User: The target is flavodoxin from Bacillota.
Target sequence: MKRAVIYYSLSGNTEKYAKDLAHEIGADLIKIKMKNPLPNVKWKQFLIGGRQAIFHEKPEIEHLSQNMDQYDEIIIGTPIWAGQAASPINTVLERKEIAEKATAVFTLSGSGNNTKCAARLRKELPNLKTVSSFVDMNNETAKENPEKLRELVKEIQNGEK
Starting minibinder: DDEDEEAEEFLEEIKSNPAALEVYELFIEDGGGDPGIADELFRNKEGRELFLQLLKDYEEKNQ

The two are predicted to dock like this:
């Protein structure tokens, strides 16, 4: 079983858990980068990122150098922007070879609520089995994230059956 | 303080319009119900103008 964790991260929260997950399951770690990054001003990031998520935009991303054919399963990591996955995820999931292999998603949000994002992704990703919700590290309930990570690892590895 | 008052007035207008409120609530959900970054956005005239344009586009798309 060869796996990749493909993720986008703006504030570092998604990146932290993408690294931890990839380590636990022995997956390759693949970071998505926008060709045109969001401005380095927090309220502008919030507005522009939220707009892109609301309108399901597909911003250009830097080329992913890895050959996706080598992977059996892909795990997607994303922050929640305006109730949805961050917009670069839309661009990545246009690639059929990625979308068909996406079996798990994990999200980072201030509230831990990913209900709208999960509902949309379950409709779009034919082989999606699991969606996990982590909270951003500045939230007190983030102390529960390590247990959620262990459960996600277990679900991914049980899918090997 | 003038920016605070402008932000509060803008938010009241948002809350009085159901379509605008829907978009605002999507943004607040990101912060766990904490309006902090949205408040900062609304203190800025450029931010209010861009948010209004977003609302206009959203209403047109969902008609």
């Amino acid at each position: 079983m060869k796996r990749a964790v493909i993720y986008y991260s703006l504030s570092g929260n998604t990146e932290k858990y993408a690294k931890d997950l990839a380590h636990e399951i022995g997956a390759d770690l693949i970071k998505i980068k926008m060709k045109n990054p969001l401005p380095n001003v927090k309220w502008k990031q919030f507005l522009i990122g939220g707009r892109q998520a609301i309108f399901h935009e597909k911003p250009e991303i830097e080329h992913l150098s890895q050959n996706m054919d080598q992977y059996d399963e892909i795990i997607i990591g994303t922050p929640i922007w305006a109730g949805q996955a961050a917009s670069p995820i839309n661009t990545v999931l246009e690639r059929k070879e990625i979308a068909e292999k996406a079996t798990a998603v994990f999200t980072l949000s201030g509230s831990g609520n990913n209900t709208k994002c999960a509902a949309r992704l379950r409709k779009e990703l034919p082989n999606l089995k699991t969606v996990s919700s982590f909270v951003d590290m500045n939230n007190e309930t983030a102390k529960e994230n390590p247990e959620k990570l262990r459960e996600l690892v277990k679900e991914i590895q049980n899918g090997e059956k | 303080d003038d920016e605070d008052e402008e932000a509060e007035e803008f938010l009241e207008e948002i809350k009085s319009n159901p379509a605008a409120l829907e978009v605002y609530e999507l943004f607040i959900e990101d912060g766990g119900g904490d309006p902090g970054i949205a408040d900062e956005l609304f203190r800025n005239k450029e931010g209010r103008e861009l948010f209004l344009q977003l609302l206009k586009d959203y209403e047109e798309k969902n008609q």
All structures and outcomes here are computed predictions, not measurements.

Binder E40 rests against target W43. Is E40→V predicted to enhance binding?

Advisor: No, it is predicted to reduce binding, so the starting design remains the reference, the best so far. Valine still meets target W43, and the contacts alone don't explain the loss.

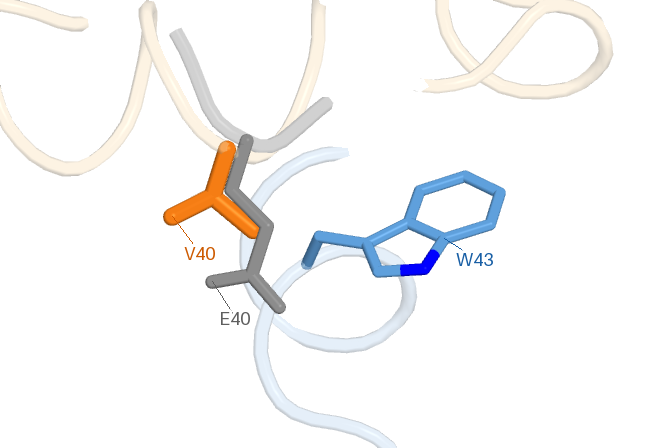
E40→V beside target W43, with the old side chain gray, the new one orange and target residues blue. The close-ups each come from a single predicted structure, whose polar contacts are dashed; the text counts only contacts that most of the models share.

User: Binder F27 touches target F46, L47 and G50, while binder D30 touches target W81 and hydrogen-bonds to the A82 and G110 backbones. Does F27→Y with D30→E bind more tightly than the reference?

Advisor: No, predicted binding is weaker. Tyrosine adds target I54 and hydrogen bonds to the L47 and R51 backbones. Glutamate gains target F46 but loses the G110 bond. The longer acid may fit poorly, though either mutation could be responsible.

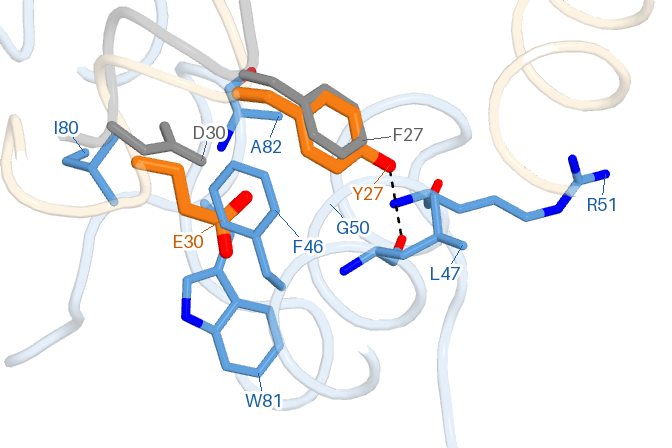
F27→Y and D30→E among target F46, L47, R51, W81 and A82.

User: Binder L26 contacts target I54, A82 and K116, binder F27 covers target F46, L47 and G50, and binder Y58 meets target I54. Should L26→N, F27→T and Y58→S go into affinity maturation?

Advisor: No, together they are expected to undermine binding severely. The mutant cannot be placed reliably on the target, plausibly because small polar side chains remove too much hydrophobic surface.

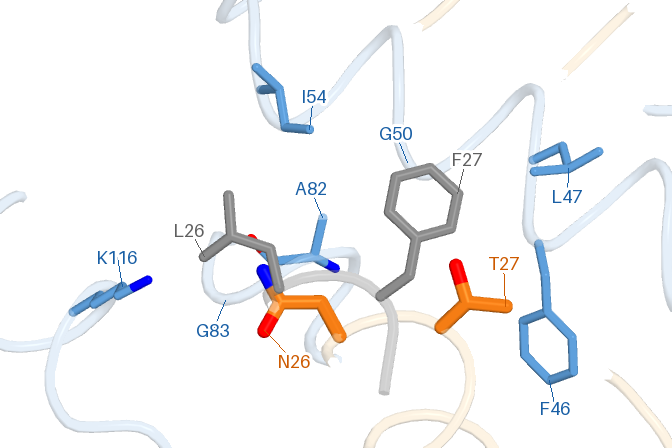
L26→N and F27→T near target F46, L47, I54 and K116.

User: Binder D30 sits by target W81, A82 and G110, and binder L41 against target W43 and L47. Does D30→E with L41→Y enhance binding?

Advisor: No, modelled binding falls sharply, and no dependable arrangement emerges. Tyrosine may crowd the leucine's site, but its effect isn't isolated.

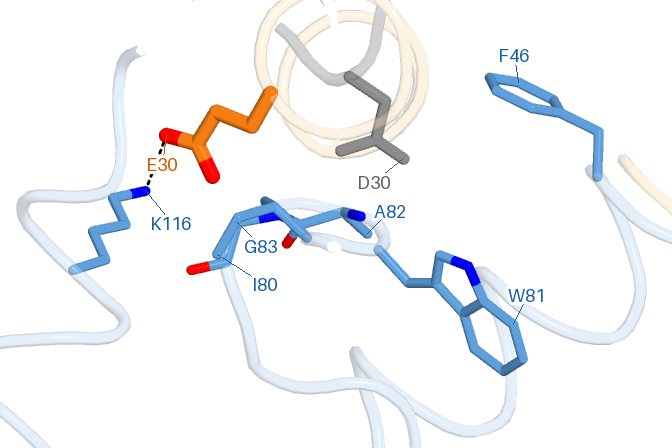
D30→E near target F46, W81 and A82.

User: Binder E40 contacts target W43, while binder F51 only grazes target L47. Does E40→L with F51→A bind more tightly?

Advisor: No, predicted binding is far weaker, and the new contacts are uncertain. Binder F51 might support the binder's own fold, although position 40 could also contribute.

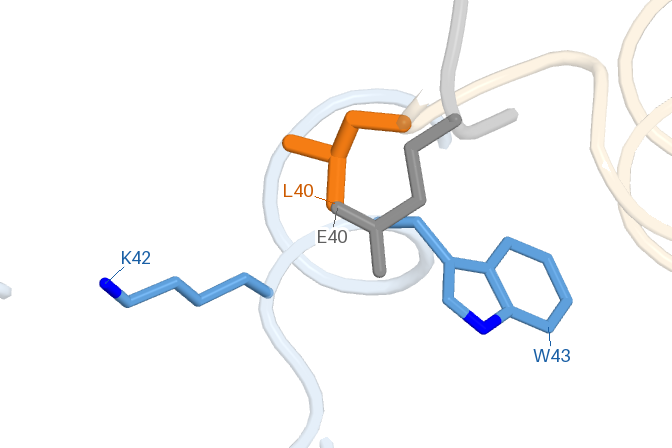
E40→L beside target K42 and W43.

User: Binder I37 lies against target F46. Should I37→Q go into affinity maturation?

Advisor: Yes, it is predicted to boost binding, and this mutant becomes the reference. Glutamine keeps target F46, which binder A38 now also touches, and binder Y58 gains target F55. A flexible polar side chain may let the helices settle more closely.

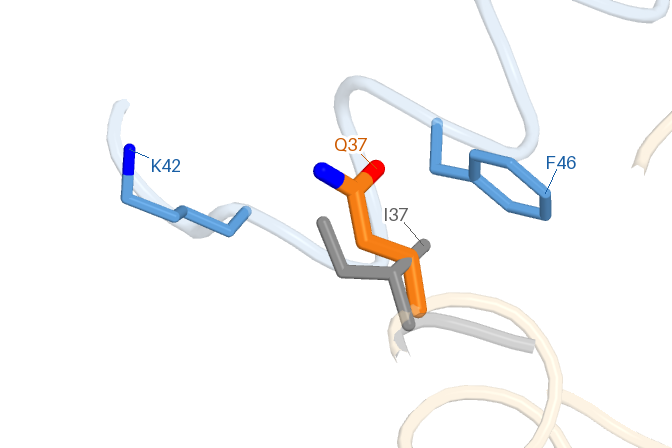
I37→Q beside target K42 and F46.

User: Binder Q37 now meets target F46, and binder F51 skims target L47. Does Q37→L with F51→V enhance binding?

Advisor: No, it greatly reduces computed binding and leaves the binder's placement unresolved. Losing the favorable glutamine, shrinking a possible core residue, or both could explain this.

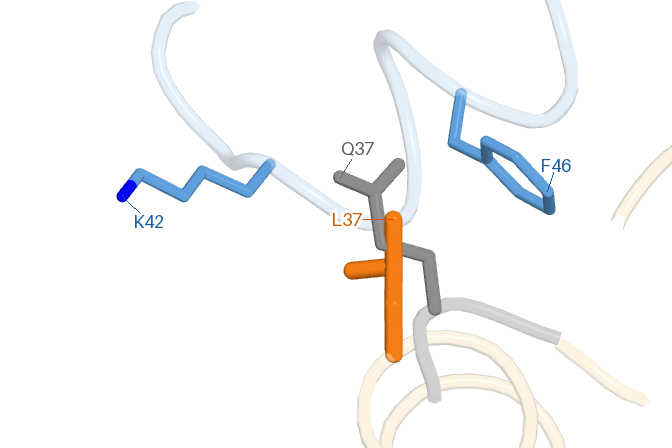
Q37→L beside target K42 and F46.

User: Binder D30 touches target I80 and W81 and hydrogen-bonds to the A82, G83, G110 and S111 backbones. Binder F51 grazes target L47, and binder L54 meets target R51 and F55. Do D30→A, F51→L and L54→I together tighten binding?

Advisor: No, predicted binding is much weaker, with no trustworthy complex. Alanine cannot form side-chain hydrogen bonds, a likely cost that can't be separated from the other mutations.

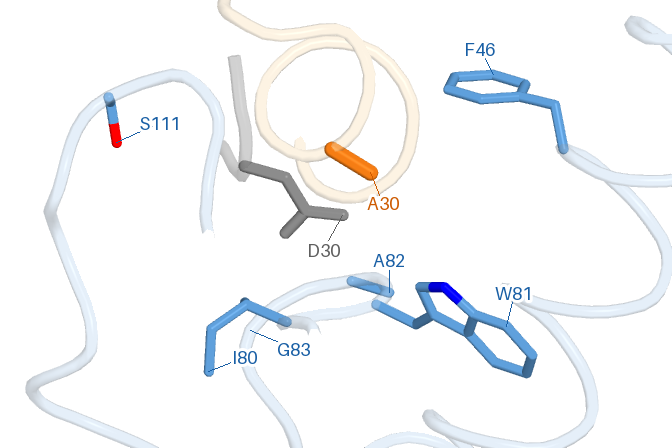
D30→A near target I80, W81, A82, G83 and S111.

User: Binder E29 forms a salt bridge with target K116 and a backbone hydrogen bond to target S111, while binder E40 touches target W43. Should E29→Q with E40→W go forward?

Advisor: No, the pair is expected to undermine binding badly. Glutamine loses both interactions and only brushes the target. Tryptophan spans target K42, W43 and F46, but binder D30 loses its bond to target G83, and binder A38 leaves target F46. The bulky ring may displace its neighbors.

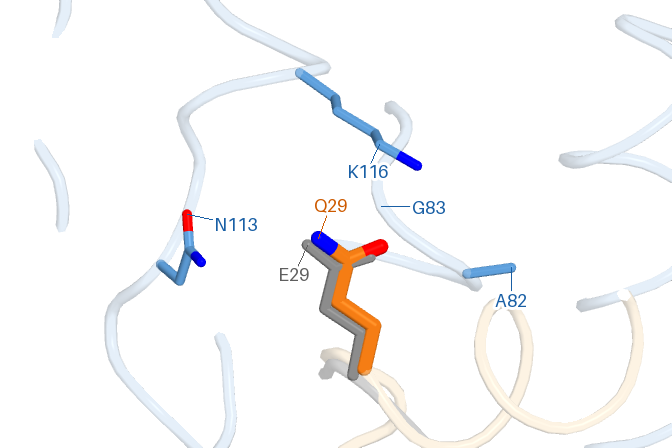
E29→Q near target A82, G83, N113 and K116.

User: With binder E40 against target W43, does E40→Y alone enhance binding?

Advisor: No, it reduces predicted binding. Tyrosine hardly reaches target W43, although binder E29 gains target N113. Since valine also loses ground, this site may prefer a flexible, charged side chain.

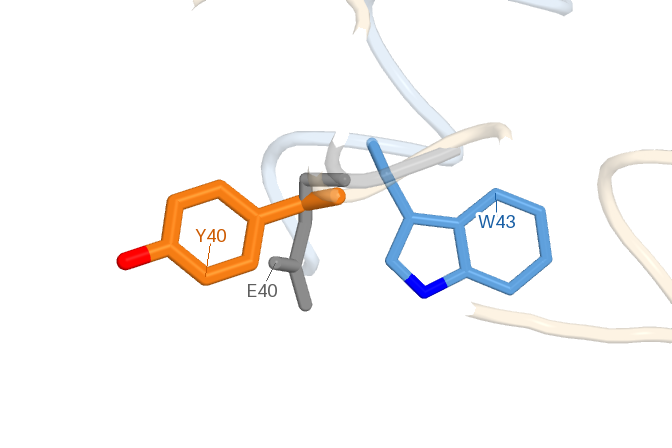
E40→Y beside target W43.

User: Binder L41 contacts target W43, F46 and L47, and binder L50 contacts target L47. Does L41→P with L50→V bind more tightly?

Advisor: No, modelled binding is weaker. Both positions keep their partners, and valine adds target W43. However, binder Q37 and A38 lose target F46, and binder D30 loses target I80. Proline may distort its helix.

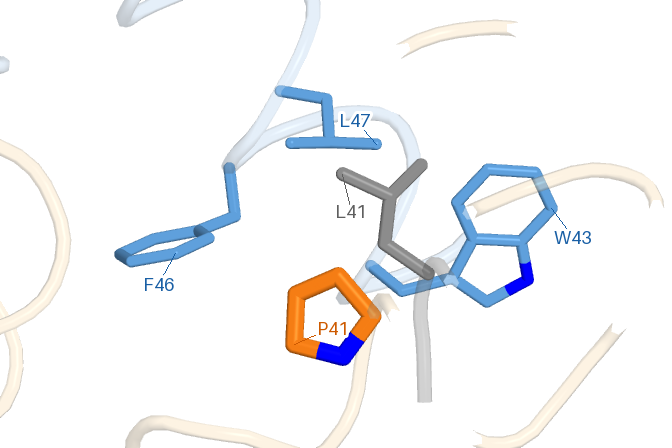
L41→P against target W43, F46 and L47.

User: Binder E29 pairs with target K116 and bonds to target S111, while binder D57 pairs with target R51 and touches target F55. Should E29→L with D57→N go into affinity maturation?

Advisor: No, a large loss of binding is predicted, without a reliable bound structure. Removing both acids rules out their salt bridges, which may explain it, though neither mutation is isolated.

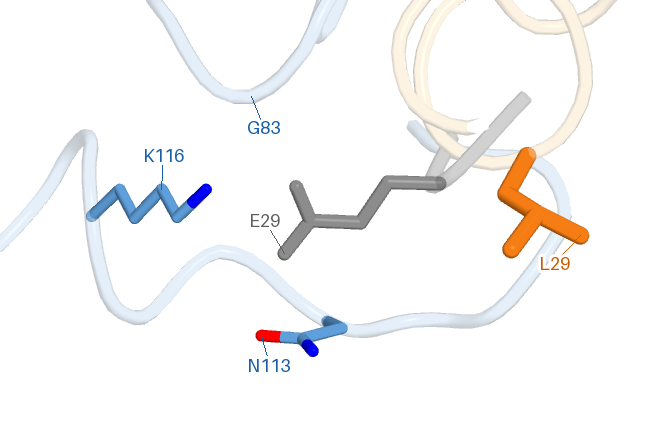
E29→L near target G83, N113 and K116.

User: Binder L26 touches target I54 and K116, binder L41 touches target W43, F46 and L47, and binder L50 touches target L47. Do L26→I, L41→M and L50→E enhance binding?

Advisor: Yes, predicted binding improves, and all three join Q37 in the reference. Methionine and glutamate keep the old partners, while isoleucine keeps only target I54, and binder D30 loses its bond to target G83. These contacts don't explain the gain, and no single mutation can be credited.

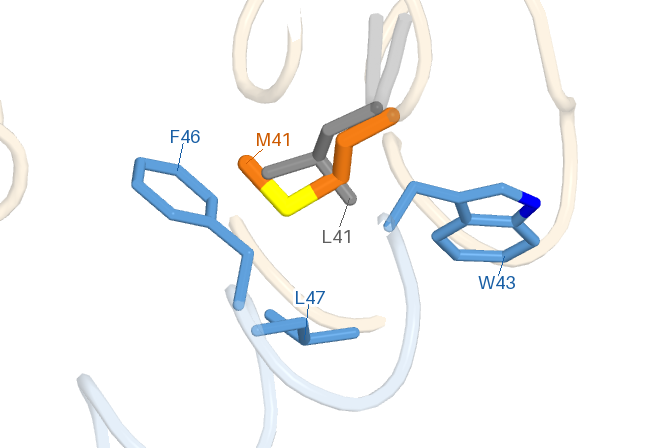
L41→M against target W43, F46 and L47.

User: Binder E29 now touches target G83 and pairs with target K116. Does E29→A bind more tightly?

Advisor: No, computed binding is essentially unchanged, so the reference keeps E29. Alanine merely brushes target A82 and G83, suggesting that the salt bridge contributes little here.

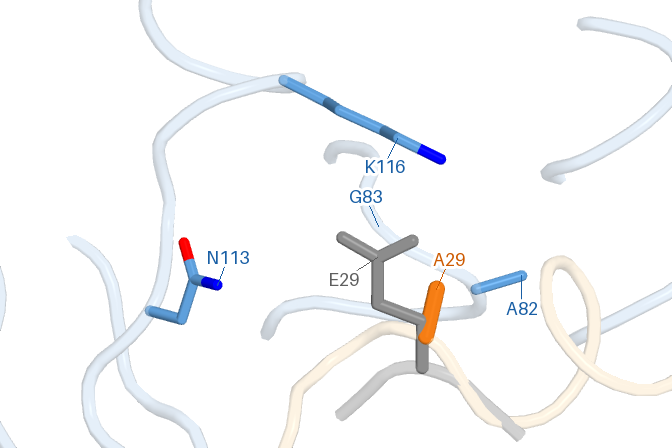
E29→A near target A82, G83, N113 and K116.

User: Binder G33 and D34 make no lasting target contact. Should G33→S with D34→A go forward?

Advisor: Yes, the pair is expected to boost binding and enters the reference. Serine still has no steady partner, but alanine meets target F46. Binder I26 gains target A82, and binder D30 touches target G110 and bonds to its backbone. A methyl group probably suits the aromatic ring better than a charge, though serine may contribute too.

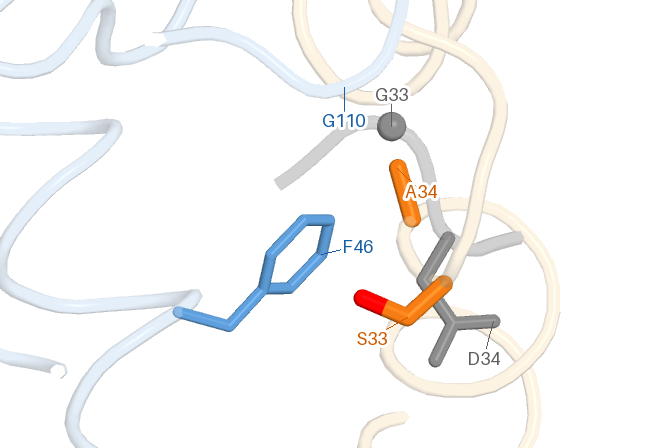
G33→S and D34→A with target F46 and G110.

User: Binder E29 pairs with target K116, binder A38 touches target F46, and binder M41 meets target W43, F46 and L47. Do E29→L, A38→L and M41→W enhance binding?

Advisor: No, predicted binding drops steeply, and the binder finds no convincing position. The larger side chains at 38 and 41 may overfill the space around target F46.

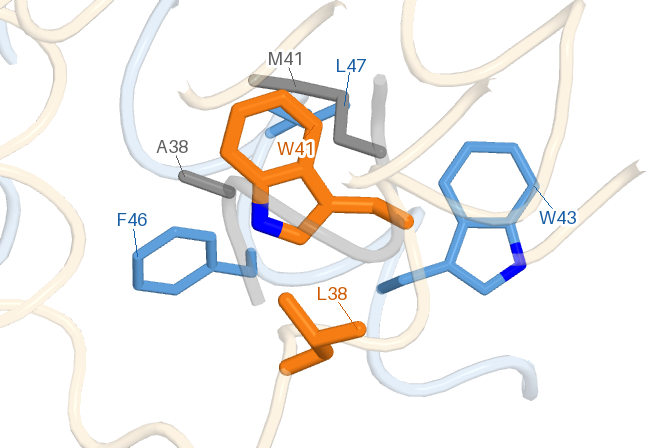
A38→L and M41→W near target W43, F46 and L47.

User: Which design is best overall?

Advisor: The one carrying L26→I, G33→S, D34→A, I37→Q, L41→M and L50→E. It is predicted to bind far better than the start, with a confidently modelled interface.
Final sequence: DDEDEEAEEFLEEIKSNPAALEVYEIFIEDGGSAPGQADEMFRNKEGREEFLQLLKDYEEKNQ

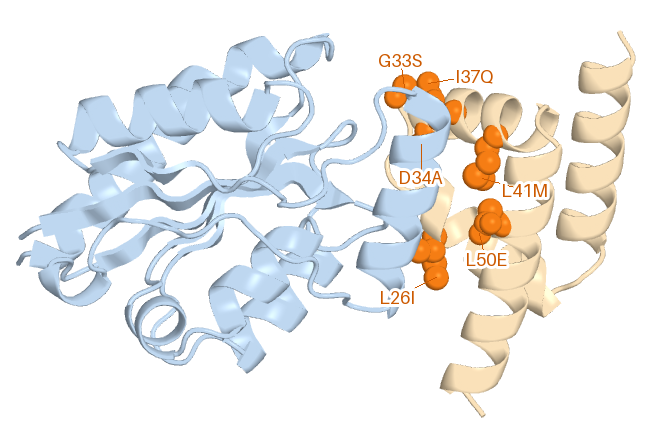
The final complex, with the target pale blue, the binder pale orange and the changed side chains as orange spheres.

User: What does this target want from a binder?

Advisor: The predictions favor covering target W43, F46 and L47 with an aromatic residue at binder position 27, small alanines at 34 and 38, and flexible Q37, E40 and M41. Binder I26, L54 and Y58 extend the nonpolar contact over target I54 and F55.

Among polar contacts, the favored design uses a short acid, binder D30, to hydrogen-bond with target G110 and S111, despite the like charge of target D136 nearby. Binder D57 and E46 pair with target R51 and K44, respectively, whereas the salt bridge from binder E29 appears dispensable.

The predictions disfavor valine or tyrosine at binder position 40. More tentatively, because these mutations come only in combinations, they argue against replacing binder D30, shrinking binder F51, putting small polar residues at 26, 27 and 58, adding bulk at 38, or placing proline or an aromatic ring at 41.